Computed effects of sequence swaps in a 73-residue minibinder against a GGDEF domain-containing protein

The target is a GGDEF domain-containing protein from Clostridium, possibly a single domain of the full protein.

Target sequence: MAIMNNSPNSKPDIKIEKDNTTGIYNKNYIEALLNNRFPHMWLCTLMLIDIDDFKFINENHGKSEGDKVLREVSLILTDMVGELGTVARYEEDMFIIKLPLISKRAGFLFAEKLLNMIERAPIYLKGEKQYITVSIGICTFLKDENRFLTLNQWIKATENALLKAKAHGKNMIVQL

Starting minibinder sequence: SNGPPRIVILPPDAERIAAAFLGGIDIVIFRVPTDDKEKIDRTVNKIISTLEKNDIPFILIPGPDHEYTDRKF

This is the structural model for those sequences.
Amino acid sequence: MAIMNNSPNSKPDIKIEKDNTTGIYNKNYIEALLNNRFPHMWLCTLMLIDIDDFKFINENHGKSEGDKVLREVSLILTDMVGELGTVARYEEDMFIIKLPLISKRAGFLFAEKLLNMIERAPIYLKGEKQYITVSIGICTFLKDENRFLTLNQWIKATENALLKAKAHGKNMIVQL
Amino acid sequence: SNGPPRIVILPPDAERIAAAFLGGIDIVIFRVPTDDKEKIDRTVNKIISTLEKNDIPFILIPGPDHEYTDRKF
Repeated sequence: MAIMNNSPNSKPDIKIEKDNTTGIYNKNYIEALLNNRFPHMWLCTLMLIDIDDFKFINENHGKSEGDKVLREVSLILTDMVGELGTVARYEEDMFIIKLPLISKRAGFLFAEKLLNMIERAPIYLKGEKQYITVSIGICTFLKDENRFLTLNQWIKATENALLKAKAHGKNMIVQL
Repeated sequence: SNGPPRIVILPPDAERIAAAFLGGIDIVIFRVPTDDKEKIDRTVNKIISTLEKNDIPFILIPGPDHEYTDRKF
């Protein structure tokens, strides 16, 4: 008979799942992590990041070169975020970043650095130098603000911020 | 702006925080003491609420015994 662990600080098992193209965490992993942490969350900044015109990149250069862009962007994201949070591929051309205990304003400053680093980083596609941009939506959860009662409301608000960035010209940050 | 963000570790003191930003600091880091979990929860909540109301760019770092298990450590 196994001895049960009743420690209140025991970390639940979250199955590690990775994206095959980029090697970073996948959508299933980050959603499981967010669901696990949300009831205990006091302050967390969430970012959704879309590669601008990714369909055009695939159409002009092929899927193999599109995958290269995904890998290059994922490297910039993981390098910048480091131990401050979790980076995952959320959809085909979209990444999500979870930054626990990072304020709304600090999160915006990080997003500005990410936006600028990606814009200035050359990527070589079939030997040709290309520059790409991203659009970023940011939303910060604060427990006592009572602005988001469910995880879905928080994710949806972040998605709406991203949609506004894309609608207002791309290559920008919207924080709601 | 240009270069890496300027970051400093400070106690949660309004005068020191204001002086840091006047001196060009971009983000402040606060360490949360871990010697009393109930006091930490109330203290952290007040700090977070006050700092966010004032739009302060900050990062909280829990101590080794704190129940903030949300970060990679």

Every structure and every binding effect described here was calculated by a model, and none was measured in the laboratory.

The first variant carried three swaps in the starting design, which served as the first template: P4M in the loop before the binder's first strand, D41N in helix 2, and P57K in the loop leading into strand 3. Together they were computed to be unfavorable, so the template was kept. In the template, the binder's P4 and D41 had no lasting contact with the target, whereas P57 lay against the target's R105, A106 and L109. None of the three new side chains was placed reliably, so their contacts cannot be described. The swap at P57 was the only one to disturb an existing contact, and a long, flexible, charged lysine is a poor stand-in for a compact, rigid proline. That is an inference, since the three swaps were not separated.

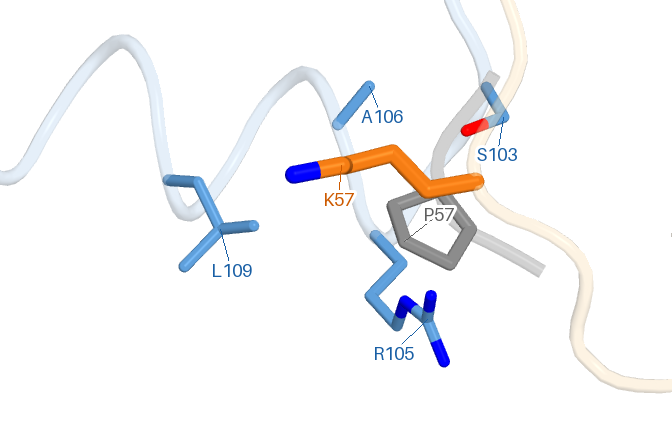
Close-up of P57K with the target's S103, R105, A106 and L109; the old side chain is gray, the new one orange and the target's residues blue. Here and below, any dashes link polar atoms that lie close in one sampled model; the text follows the consensus of the predictions, so the two can differ.

The second variant made one swap, F58K, at the start of the binder's strand 3. It was predicted to bind more weakly than the template, which again stayed in place. F58 rested its aromatic ring against the target's L43 and S103, while its backbone hydrogen-bonded with S103. The model did not settle on a position for K58, so the fate of those contacts is unknown. A likely reason for the loss is that lysine puts a positive charge where an aromatic ring had covered the nonpolar L43.

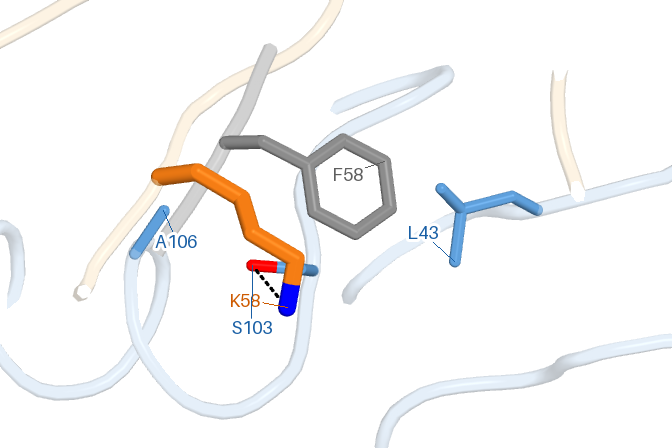
Close-up of F58K with the target's L43, S103 and A106.

D41S was tested next, alone, in the binder's helix 2. This swap was computed to be favorable, and the variant became the new template. Neither D41 nor S41 held a lasting contact with the target, so the gain cannot be traced to the side chain itself. Changes appeared elsewhere: the binder's V32 came to rest against the target's W42, and K37 reached the backbone of P39 and the side chain of H40. In exchange, the binder's P5, I27 and D70 gave up contacts with the target's K113, L109 and R37, respectively. These shifts run in both directions and do not explain the result.

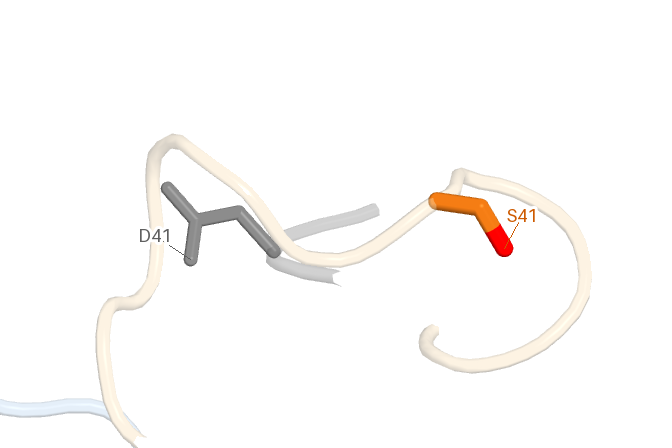
Close-up of D41S, with the old binder laid onto the new pose; no target residue is close enough to be drawn.

The following variant joined D55Y, in the loop after helix 2, with R71A, in strand 4. The pair brought a large predicted loss, and the template did not change. In the template, the binder's D55 sat against the target's R105, and the binder's R71 sat against the target's E83. Both pairings set opposite charges side by side, and both swaps removed the binder's charge, which may account for the loss. Neither new side chain was placed reliably, and the data do not show which swap mattered more.

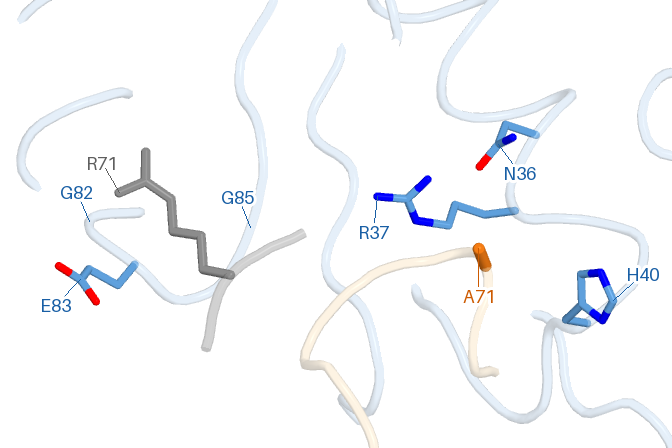
Close-up of R71A, with the variant laid onto the earlier design's pose, showing the target's N36, R37, H40, G82, E83 and G85.

Three swaps came together in the next variant: N45Q and K46R in helix 2, and I61K in strand 3. The set was predicted to bind more tightly, and all three were carried into the template. N45 had hydrogen-bonded to the target's W42, and Q45 did not keep that bond; positions 46 and 61 had no lasting target contact before or after. The gains lay elsewhere, where the binder's K37 formed a salt bridge with the target's D144 and F73 moved against L84. K37 left the target's P39, H40 and M41 in the process. The new salt bridge may have helped, but no single swap can be credited.

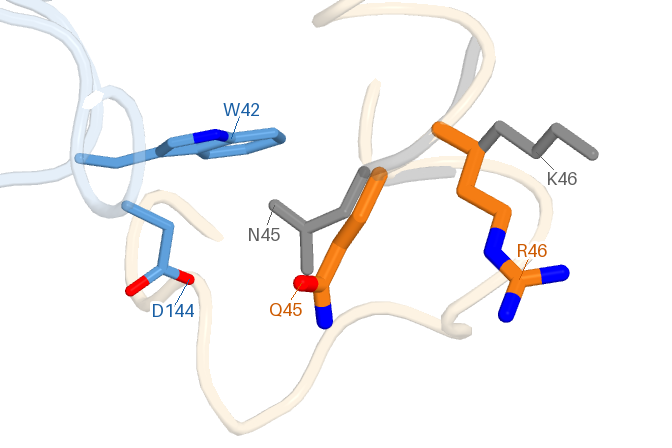
Close-up of N45Q and K46R with the target's W42 and D144.

I9T, in strand 1, and D70V, in strand 4, were then combined. This variant gave a large predicted gain and became the template. Neither position touched the target steadily in either version, yet the whole pose shifted. Three neighbors in the binder's helix 2 now engaged the target's W42: S41 through a hydrogen bond, V44 and Q45 by lying against it. The binder's G3 lost a backbone hydrogen bond to K113, while I27 left A106 and V32 left W42. The fuller use of W42 by helix 2 is a plausible source of the gain, though how the two swaps led to it is not clear.

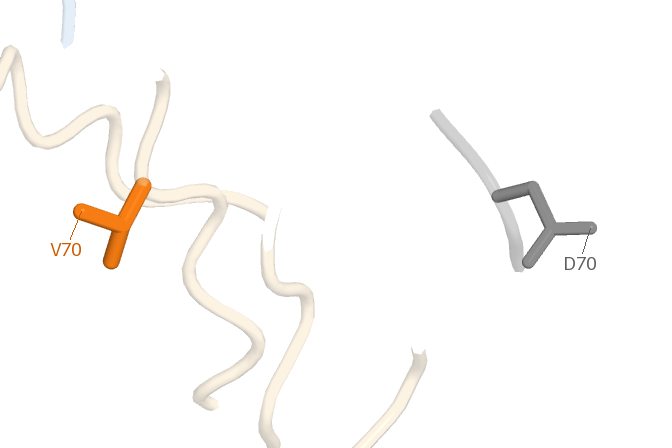
Close-up of D70V, with the old binder laid onto the new pose; no target residue is close enough to be drawn.

P57L returned to the loop before strand 3, this time as a lone swap. The computed effect was strongly unfavorable, and the template stood. L57 still lay against the same target residues as P57 had, namely R105, A106 and L109. What disappeared was around it: the binder's E52 left L43, the backbone of I56 lost its hydrogen bond to S103, and F73 left F110. Leucine is nonpolar, as proline is, but lacks its rigid ring, so the loop may have held its shape less well.

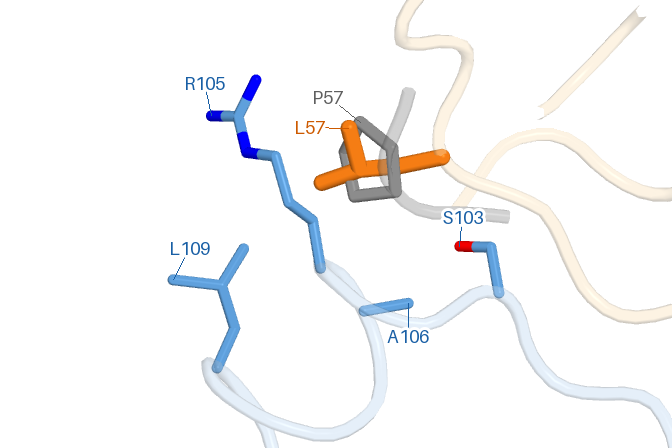
Close-up of P57L with the target's S103, R105, A106 and L109.

L60K changed the middle of the binder's strand 3. It was predicted to bind far more weakly, and it was not carried forward. L60 lay against the target's L101 and shared a backbone-to-backbone hydrogen bond with it. No dependable position emerged for K60. The simplest inference is that a charged side chain is a poor partner for a leucine.

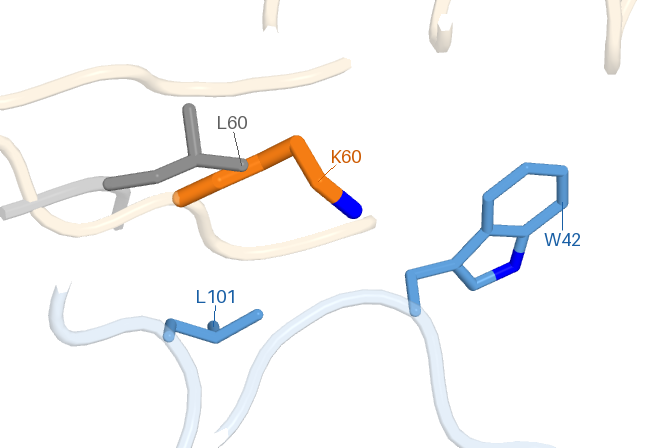
Close-up of L60K with the target's W42 and L101.

Q45D tested a negative charge in the binder's helix 2. The result was a predicted loss, and Q45 remained in the template. On paper the aspartate made good contacts, with a hydrogen bond to the target's W42 and a salt bridge with K143. It also stood close to the target's D144, which has the same charge, and the binder's E52 lost its contact with L43. Repulsion from D144 may have outweighed the new salt bridge.

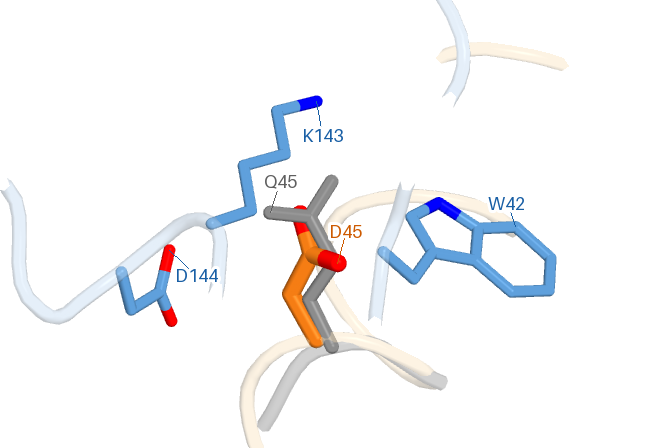
Close-up of Q45D with the target's W42, K143 and D144.

The next variant held V44A and E52D, both in helix 2, and L60R in strand 3. As a set they produced a large predicted loss, leaving the template as it was. V44 had rested against the target's W42. E52 had lain against L43, S103 and L142, with its side chain hydrogen-bonded to the backbone of K104. L60 had met L101. None of the replacements was placed with confidence. L60R again set a positive charge against L101, as L60K had, and that alone could be costly, but the shares of the other two swaps are unknown.

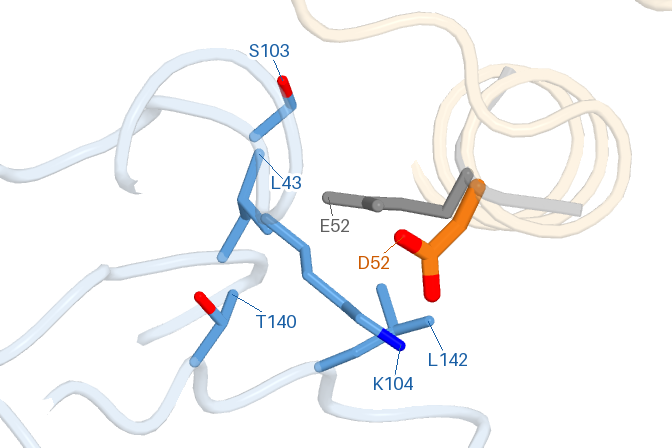
Close-up of E52D, with the variant laid onto the earlier design's pose, showing the target's L43, S103, K104, T140 and L142.

Q45E and E52Y in helix 2 were then joined by I56L in the following loop. The combination was computed to be unfavorable, so the template was retained. E45 hydrogen-bonded to the target's W42 and formed a salt bridge with K143, but it too sat near D144. Y52 covered L43, K104, T140 and L142, yet gave up the hydrogen bond to the backbone of K104. L56 kept its backbone hydrogen bond to S103, while the binder's S49 lost its bond to D144. Crowding of negative charge near D144 is one possible reason, though the three effects cannot be separated.

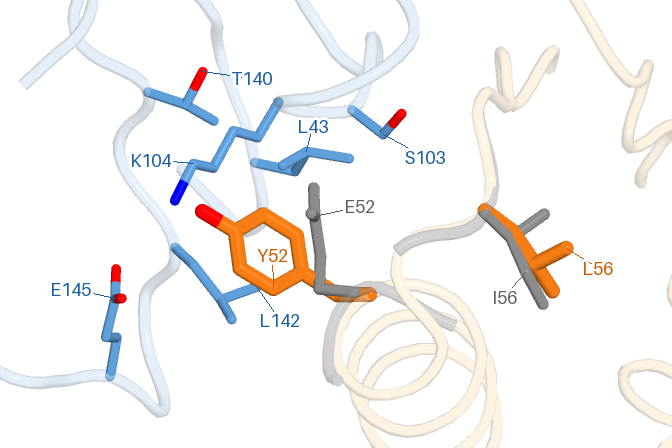
Close-up of E52Y and I56L with the target's L43, S103, K104, T140, L142 and E145.

I59V trimmed a side chain in strand 3. The variant was predicted to bind about as well as the template, which was kept. Both I59 and V59 lay against the target's I102. The two side chains are similar in shape and equally nonpolar, which fits the absence of a clear change.

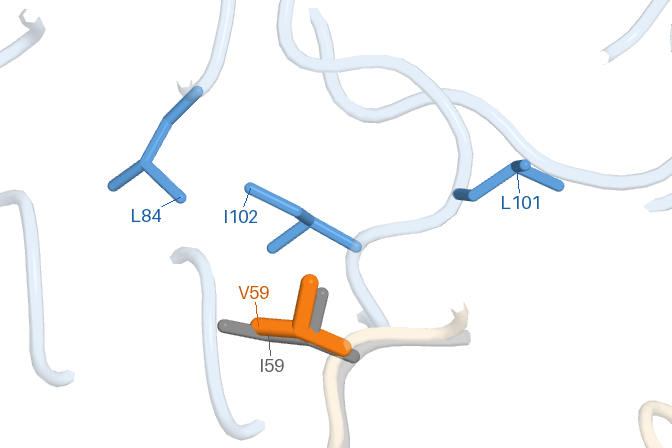
Close-up of I59V with the target's L84, L101 and I102.

P62Y altered the end of the same strand. It carried a large predicted loss, and P62 stayed. The proline had rested against the target's L101, and the tyrosine could not be positioned reliably. Its much greater bulk may not fit where a small proline had been.

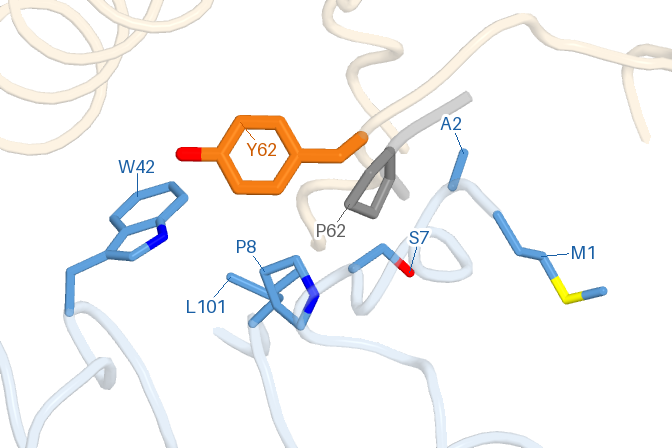
Close-up of P62Y with the target's M1, A2, S7, P8, W42 and L101.

Another variant combined E52M in helix 2, P57D in the loop before strand 3, and F73Y at the binder's C-terminal end. Its predicted binding was far weaker, and the template was unchanged. All three template residues were in contact with the target: E52 as described above, P57 with R105, A106 and L109, and F73 with A106, L109, F110 and K113. None of the new side chains had a trustworthy position. Methionine cannot replace the charge of E52, and aspartate lacks proline's rigid ring, so either could have contributed.

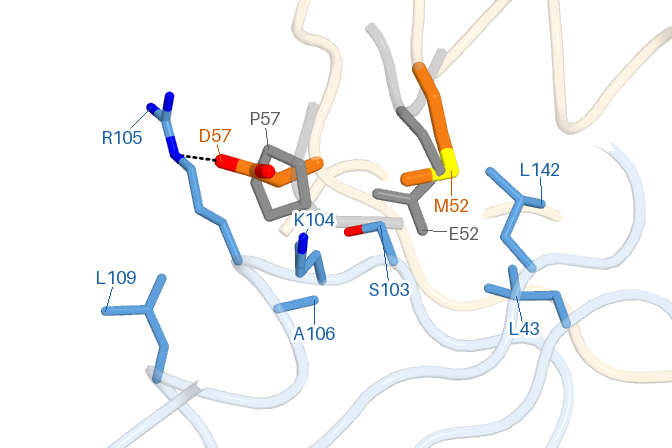
Close-up of E52M and P57D with the target's L43, S103, K104, R105, A106, L109 and L142.

D55E and P57N, two swaps in the loop between helix 2 and strand 3, were also tried together. They were computed to be strongly unfavorable, and the template was not replaced. N57 still lay against the target's R105, A106 and L109. E55 no longer rested against R105 and instead hydrogen-bonded to it through its backbone, while the binder's E52 lost its contact with L43. The loss of proline's rigidity at position 57 is again a possible cause, but the contribution of D55E is unknown.

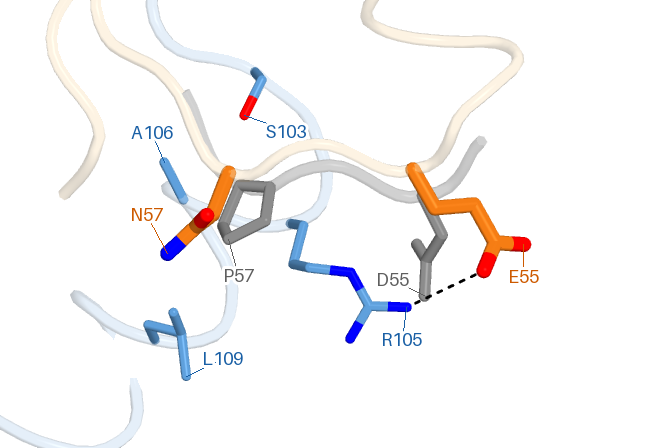
Close-up of P57N and D55E with the target's S103, R105, A106 and L109.

That was the last variant. The best design overall was therefore the template set by I9T and D70V, which differs from the starting design by D41S, N45Q, K46R, I61K, I9T and D70V. Its advantage over the start is predicted to be large, and its modelled interface is confident.

Best design sequence: SNGPPRIVTLPPDAERIAAAFLGGIDIVIFRVPTDDKEKISRTVQRIISTLEKNDIPFILKPGPDHEYTVRKF

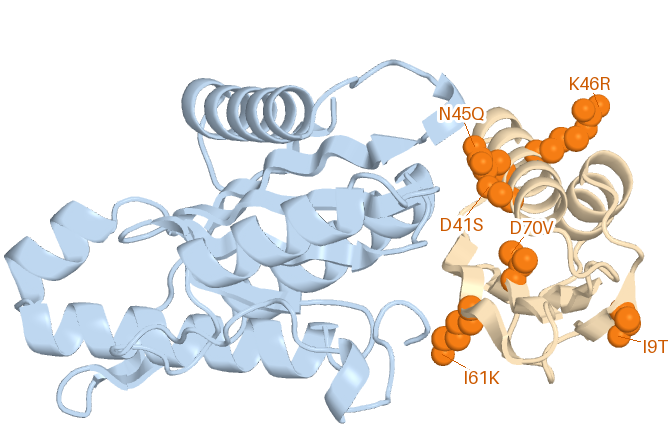
The whole final complex, with the target in pale blue, the binder in pale orange, and the side chains that differ from the start as orange spheres.

Taken together, the predictions favor a binder that meets this target with three connected parts. Strand 3 should present nonpolar side chains: F58 against L43 and S103, I59 or V59 against I102, L60 against L101, and a compact P62, also against L101. Lysine at 58 or 60 and tyrosine at 62 were each unfavorable alone. The loop before the strand favors proline at 57, where lysine, leucine, aspartate and asparagine all appeared in losing variants, though only leucine was tested by itself. D55 beside R105 also seems worth keeping, on weaker evidence.

In helix 2, W42 is best met by S41, V44 and the neutral Q45. An acid at 45 is best avoided, because it gains K143 but approaches D144. E52 appears suited to its place between L43, L142 and the backbone of K104, although its replacements were only tested alongside other swaps. The same caution applies to F73 against A106, L109, F110 and K113. D41S was favorable alone, but the other five accepted swaps came in groups, and most of them lie away from the target, so their separate value remains open.